# Minibinder substitutions against UPF0102 protein AMJAP_0895

An arginine sits beside a phenylalanine in a loop of AMJAP_0895, a UPF0102 protein from Gammaproteobacteria. It brings a positive charge to a binding site that also spans a helix and several nonpolar strand and loop residues. The binder is a three-helix protein of 64 residues. All complexes here are modeled, and every binding outcome is a prediction rather than a measurement.

Target sequence: MDRQKIGKDAEQNALNYLTKQGLKLIEKNYRCRFGEIDLIMRHEDHLVFVEVRSRRHQQWGGASLSVDSRKQKKLIKTAGYFLSQQKSSNLPICRFDVVAFEANKDNGSGDSCPIWYKDAFRPEATF

Starting binder: SYQALKDQFRDAPAKGPEVVEIIKAAAEFFVAMYEKNPKGFESKKDQDMVAYYQTLLKILPELQ

Predicted complex (target, then binder):
């Protein structure tokens, strides 16, 4: 199929998958001057910031769970900017999830199966 | 809105460290960036964000 659409299709597939798992979409492709977040969703009482990874976005030799420290800082800054702009009087419980699509998953229809890593990283304790 | 933020965080320690960790990290990042270059944060949205996180940094130590 058209490889130019793989990144966009992966985000939509992740959204569809997570919606079936009971998450509700808040924002797609949130951008500010500090970075981007692929999906912002609600899961029960958690506000969930989702990073979507495909074959083209996965680092060679790294684990799917591994988000390098520079990417983590961008995600935290972008999430923090999002939170500061909300008008809600309640402060949500937040987490970062990763949804990864592995090409060598060979079950069912032949599409990549998502792997959902809940709470994939947290800020370092020391700043 | 200092008291409103303090009320929002009243239960944070009871909910666990993840409620505090992400917000504290964001607050420290933004306040430090602002202090190094205040001229880079002149828009209303940027000023609102800085004020929000400056207030949070005053509150978080009191919630432990």

Each design is made from, and compared with, the best one so far, called the reference. All substitutions are in the binder.

## I22M

I22M, in helix 2, is predicted to impair binding. The isoleucine rests against target C94, F96 and P123, whereas the methionine design has no reliable placement. A longer, more flexible side chain may fit this nonpolar patch less well.

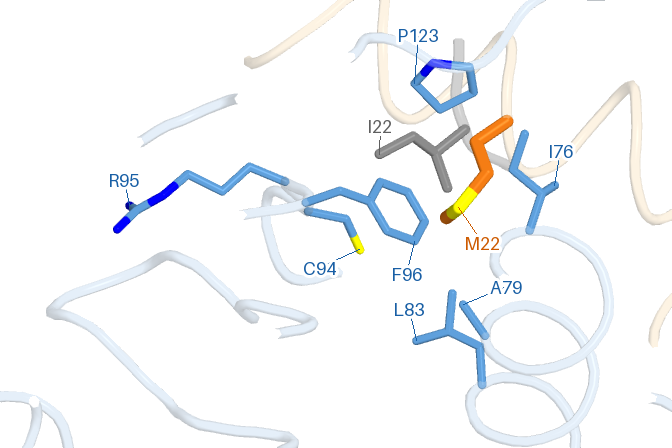
I22M, with the old side chain in gray, the new in orange, and target residues including C94, F96 and P123 in blue. Dashes in these pictures mark polar contacts in a single prediction; the text goes by what most predictions agree on, which may be fewer bonds.

## I22A

With I22A, predicted affinity is far lower. The binding geometry is uncertain, but alanine is probably too short to fill the space against target C94, F96 and P123.

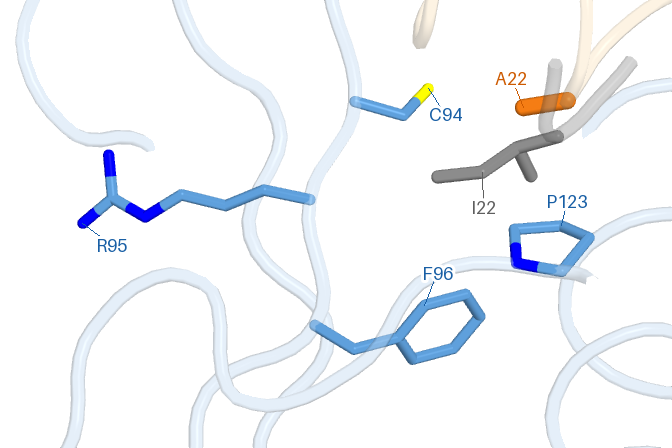
I22A laid onto the earlier pose, near target C94, F96 and P123.

## A25S and K45L

A25S with K45L is strongly disfavored by the calculation. In the reference, A25 of helix 2 touches target P123 and F127, and the backbone of K45 in helix 3 hydrogen-bonds to target Q85. Serine may be too polar for its neighbors, but no dependable pose emerges and the two effects cannot be separated.

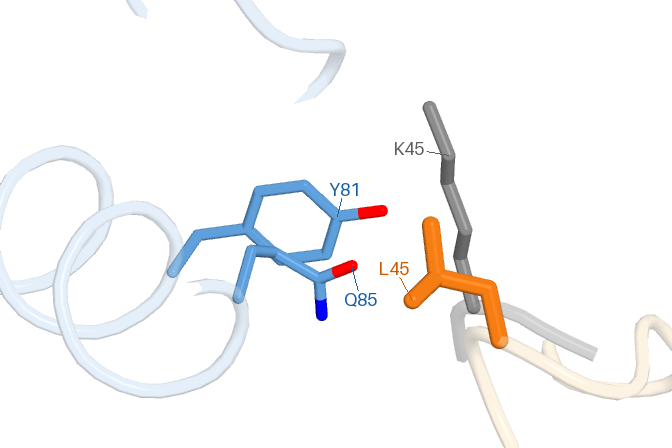
K45L laid onto the earlier pose, beside target Y81 and Q85.

## F30V and G40D

Together, F30V and G40D are predicted to destabilize the complex greatly, leaving its geometry unresolved. Binder F30 in helix 2 lies against target F34, K77, G80 and Y81, a surface valine is unlikely to cover. Aspartate might also distort the loop where the backbone of binder G40 hydrogen-bonds to target R33.

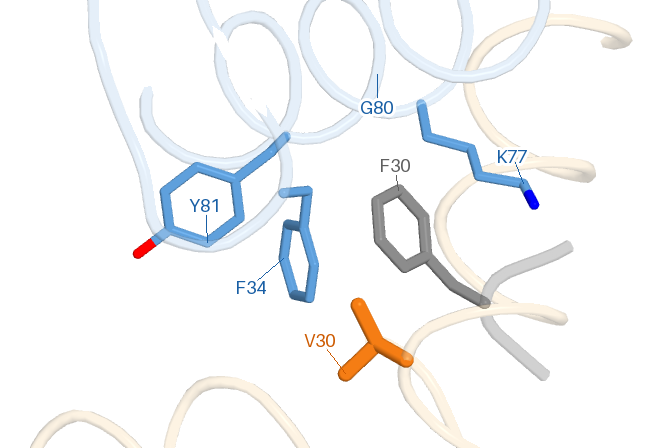
F30V among target F34, K77, G80 and Y81.

## D46H

Predicted affinity drops sharply with D46H in helix 3. The aspartate forms a salt bridge with target R33, which a mostly neutral histidine would not be expected to replace. The design cannot be placed with confidence.

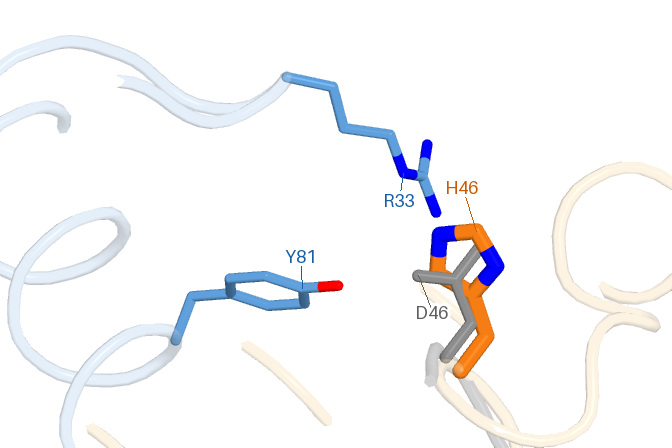
D46H laid onto the earlier pose, near target R33 and Y81.

## D46W

D46W is predicted to impair binding severely. Tryptophan can stack against arginine, but no trustworthy pose shows it doing so with target R33. As with histidine, the loss of negative charge is a likely cause.

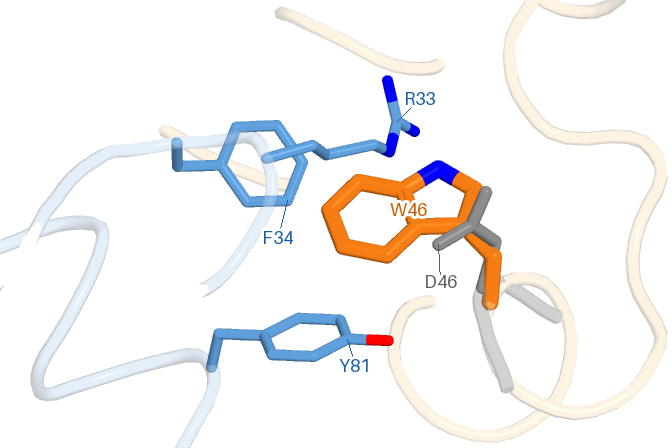
D46W laid onto the earlier pose, with target R33, F34 and Y81.

## Q8M and Y53F

The combination of Q8M and Y53F is heavily disfavored by the calculation. Binder Q8 in helix 1 and Y53 in helix 3 hydrogen-bond to the target backbone at S89 and G80, respectively. Both substitutions remove polar groups, so either could explain why the design finds no clear binding mode.

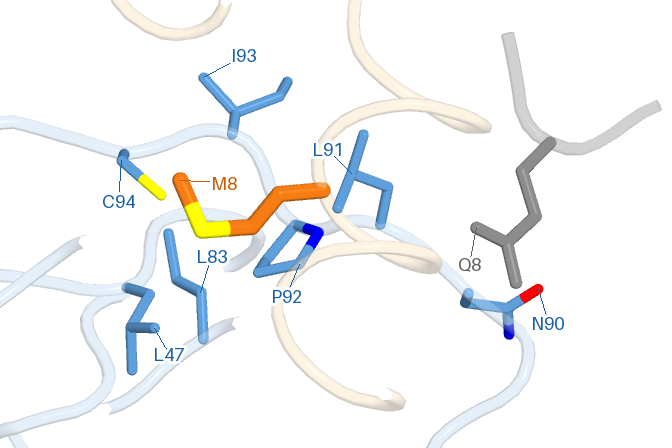
Q8M laid onto the earlier pose, near target N90, L91, P92 and I93.

## G16R

G16R, in the loop after helix 1, is predicted to improve binding greatly. Neither glycine nor arginine makes a persistent target contact, and binder Q8 and K15 lose their packing against target S89 and I93, respectively. The contacts do not explain the gain. This design becomes the reference.

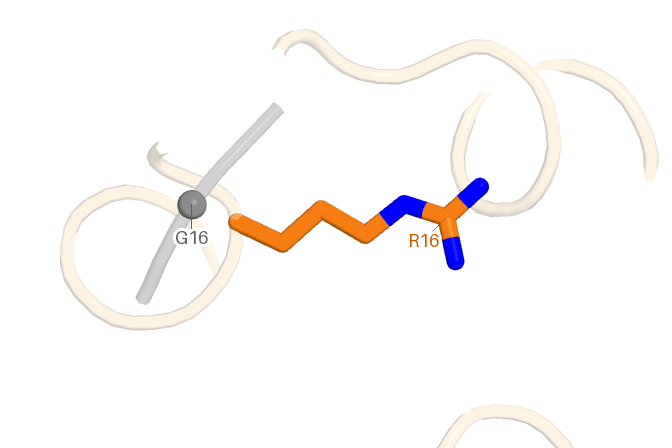
G16R, with no target residue close enough to be drawn.

## K45Q and D46F

With K45Q and D46F in helix 3, predicted affinity is much lower and the pose is uncertain. In the reference, K45 contacts target Q85, while D46 pairs with target R33 and hydrogen-bonds to target Y81. Phenylalanine can form neither polar interaction, consistent with a need for aspartate, although K45Q may contribute.

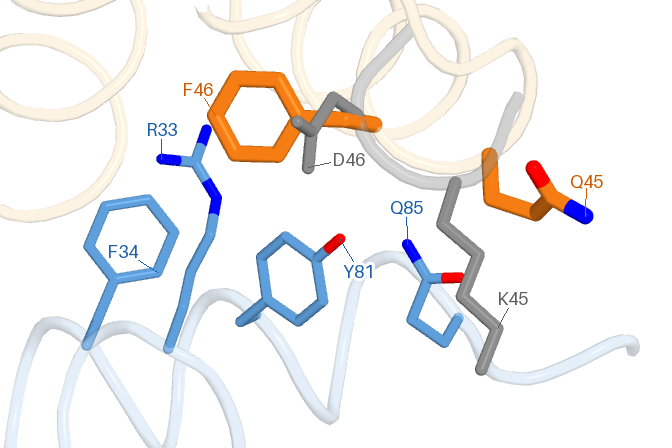
K45Q and D46F laid onto the earlier pose, beside target R33, F34, Y81 and Q85.

## E28N and Y53I

E28N with Y53I is predicted to destabilize the complex markedly. Binder E28 in helix 2 leans on target F127, and binder Y53 both touches target G80 and hydrogen-bonds to its backbone. Isoleucine lacks the reach and hydroxyl of tyrosine, which may matter, but the substitutions are not separated and yield no reliable pose.

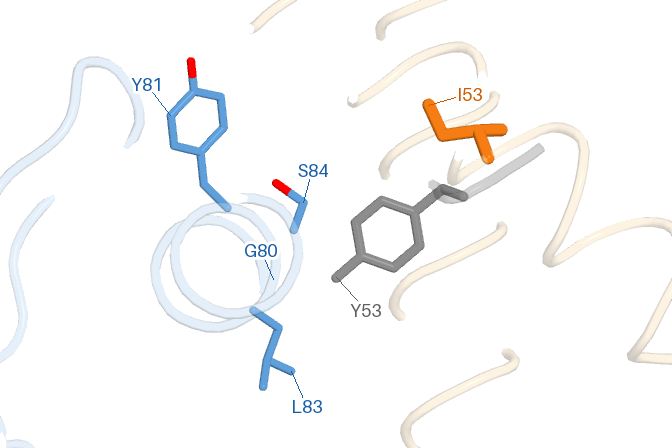
Y53I laid onto the earlier pose, near target G80, Y81, L83 and S84.

## F29G and L60F

The design carrying F29G and L60F is strongly favored by the calculation and becomes the reference. Binder F29 in helix 2 lies against target I76, K77 and F127, whereas glycine only grazes target F34. Position 60 in helix 3 has no lasting target contact before or after.

The binder shifts on the target. Its R16 now rests against target L91 and I93 and hydrogen-bonds to the L91 backbone, while its Q8 and I23 lose contact with that leucine. Removing the ring at position 29 may allow this seating, though an indirect effect of L60F is also possible.

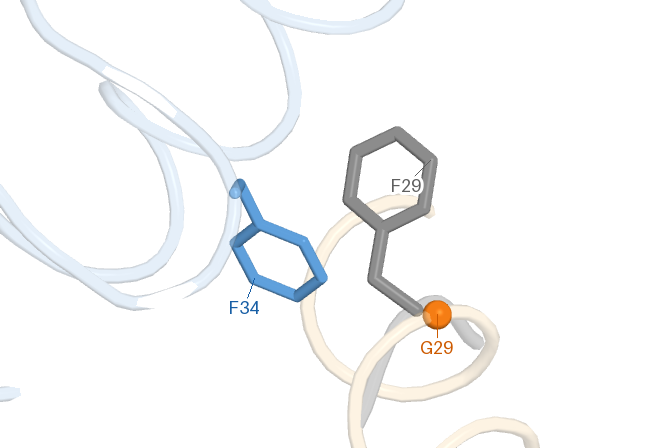
F29G near target F34, with the old binder laid onto the new pose.

## E18Y and E21D

E18Y and E21D, both in helix 2, leave predicted affinity about the same. Where E18 only brushes target P123, tyrosine lies against target C94, R122 and P123. Binder D21 keeps the glutamate's contact with P123, reaches target A125 and hydrogen-bonds to target T126. Binder P13 and V20 also meet target F127. The added contacts bring no clear computed benefit, so the reference stays.

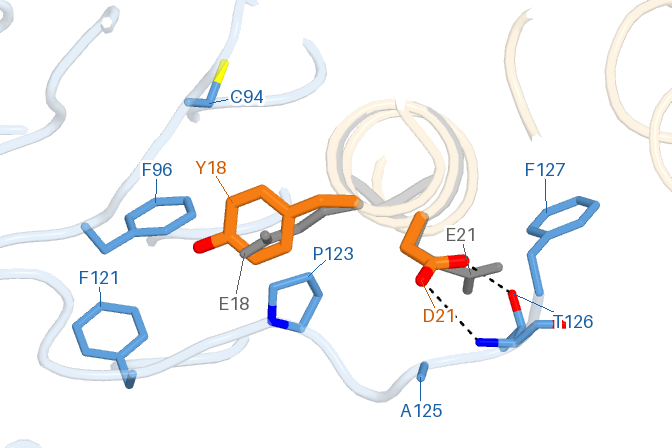
E18Y and E21D with target residues including C94, P123, A125 and T126.

## R16H and F30W

Predicted affinity is lower with R16H and F30W. Histidine keeps the loop's contact with target I93 but loses the packing and hydrogen bond at target L91. Tryptophan meets target R33, F34 and Y81, as phenylalanine does, and binder K45 gains a hydrogen bond to target Q85. Histidine's shorter reach is a plausible cause, though the larger ring may also fit less well.

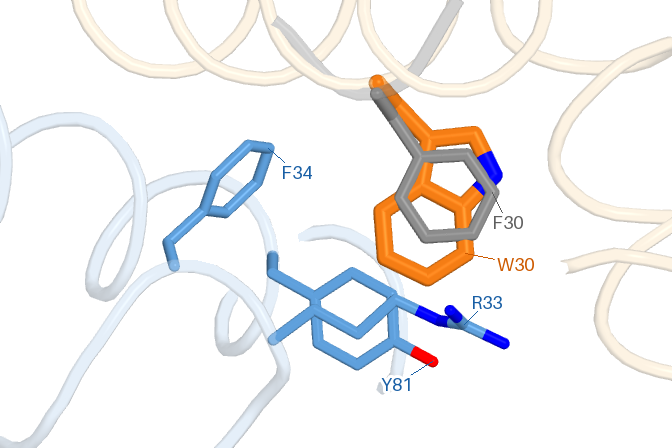
F30W beside target R33, F34 and Y81.

## F9W

F9W, in helix 1, is disfavored by the calculation. Both rings lie against target L91, so the contacts leave the difference unexplained.

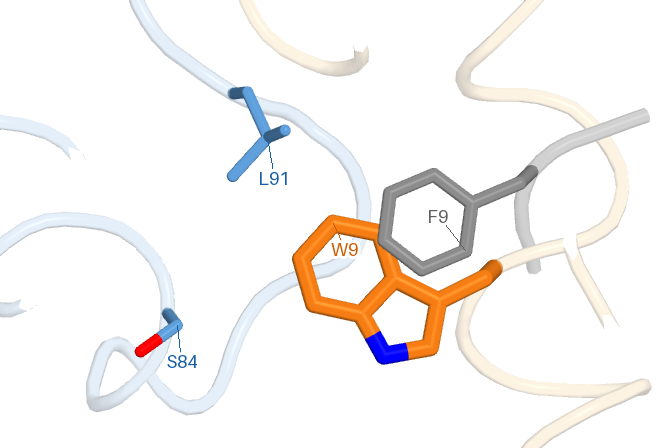
F9W near target S84 and L91.

## G29I

G29I is predicted to impair binding greatly. Glycine scarcely reaches target F34, and the isoleucine design has no well-defined pose. A branched side chain may obstruct the shifted seating of helix 2, an interpretation that also fits the predicted gain when F29 is removed.

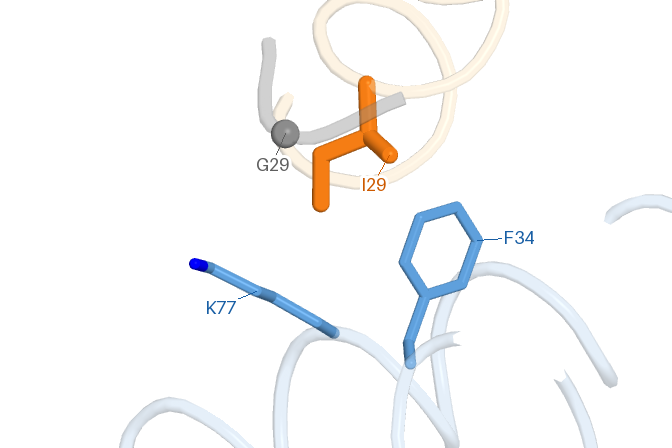
G29I with target F34 and K77.

## A26L and G40E

Combining A26L and G40E is predicted to destabilize the complex. Binder A26 in helix 2 sits against target K77 and G80, while leucine meets G80 and F127 in a shifted pose. Binder E40 retains the backbone hydrogen bond to target R33.

Elsewhere, binder V19 trades target C94 for I93, and binder F30 gains target K77 and G80. Binder R16 and I22 lose their packing against target L91 and A79, respectively. Leucine's bulk may displace the helix, but G40E could share responsibility.

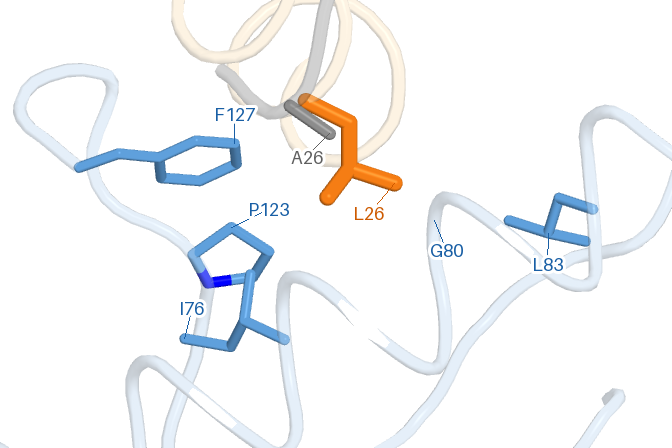
A26L near target I76, G80 and F127, with the old binder laid onto the new pose.

## I22Q

I22Q gives a far lower predicted affinity. In the reference, isoleucine nestles among target I76, A79, F96 and P123. The glutamine design cannot be reliably positioned, plausibly because burying an amide among these nonpolar groups is costly.

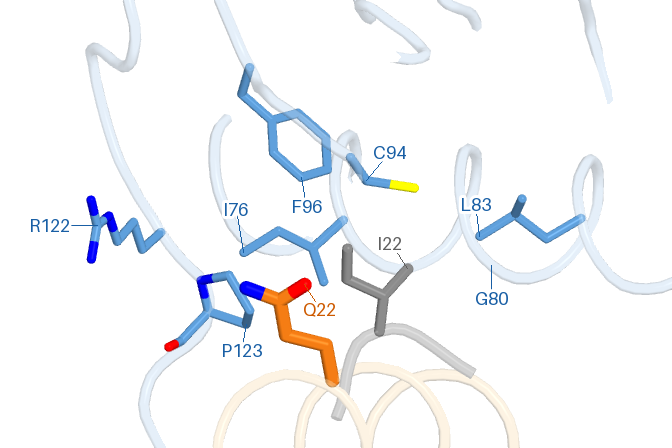
I22Q laid onto the earlier pose, near target I76, C94, F96 and P123.

## G16R, F29G and L60F together

The best design overall carries G16R, F29G and L60F. Its predicted affinity is far higher than that of the starting binder, and its interface is modeled with confidence.

Final binder: SYQALKDQFRDAPAKRPEVVEIIKAAAEGFVAMYEKNPKGFESKKDQDMVAYYQTLLKIFPELQ

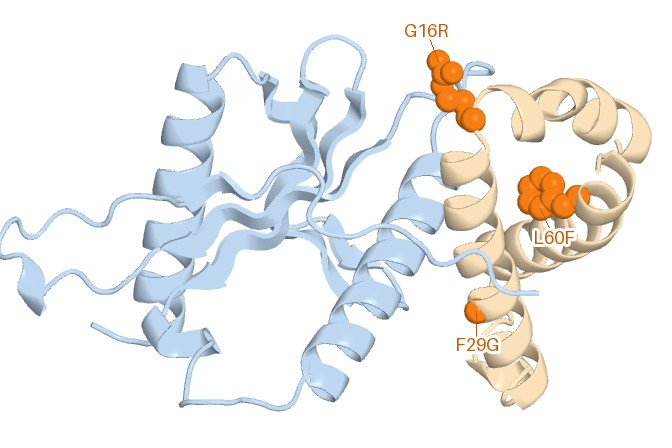
The final complex, with the target in pale blue, the binder in pale orange and side chains that differ from the start as orange spheres.

## What the target wants from a binder

The predictions favor isoleucine at binder position 22, against the nonpolar patch around target F96, and aspartate at 46, paired with target R33. They also favor small residues at binder positions 26 and 29, which probably let helix 2 sit close. Arginine is preferred at 16 and phenylalanine at 9, both meeting target L91 in the final pose.

Binder F30 and G40, near target R33, and binder Y53, which hydrogen-bonds to target S84 in the final pose, appear worth keeping, although the evidence comes only from paired substitutions.

The calculations argue against a small, flexible or polar replacement at binder position 22, an aromatic ring in place of the charge at 46, and added bulk at 9 or 29. Extra contacts toward the target's C-terminal tail do not by themselves raise predicted affinity.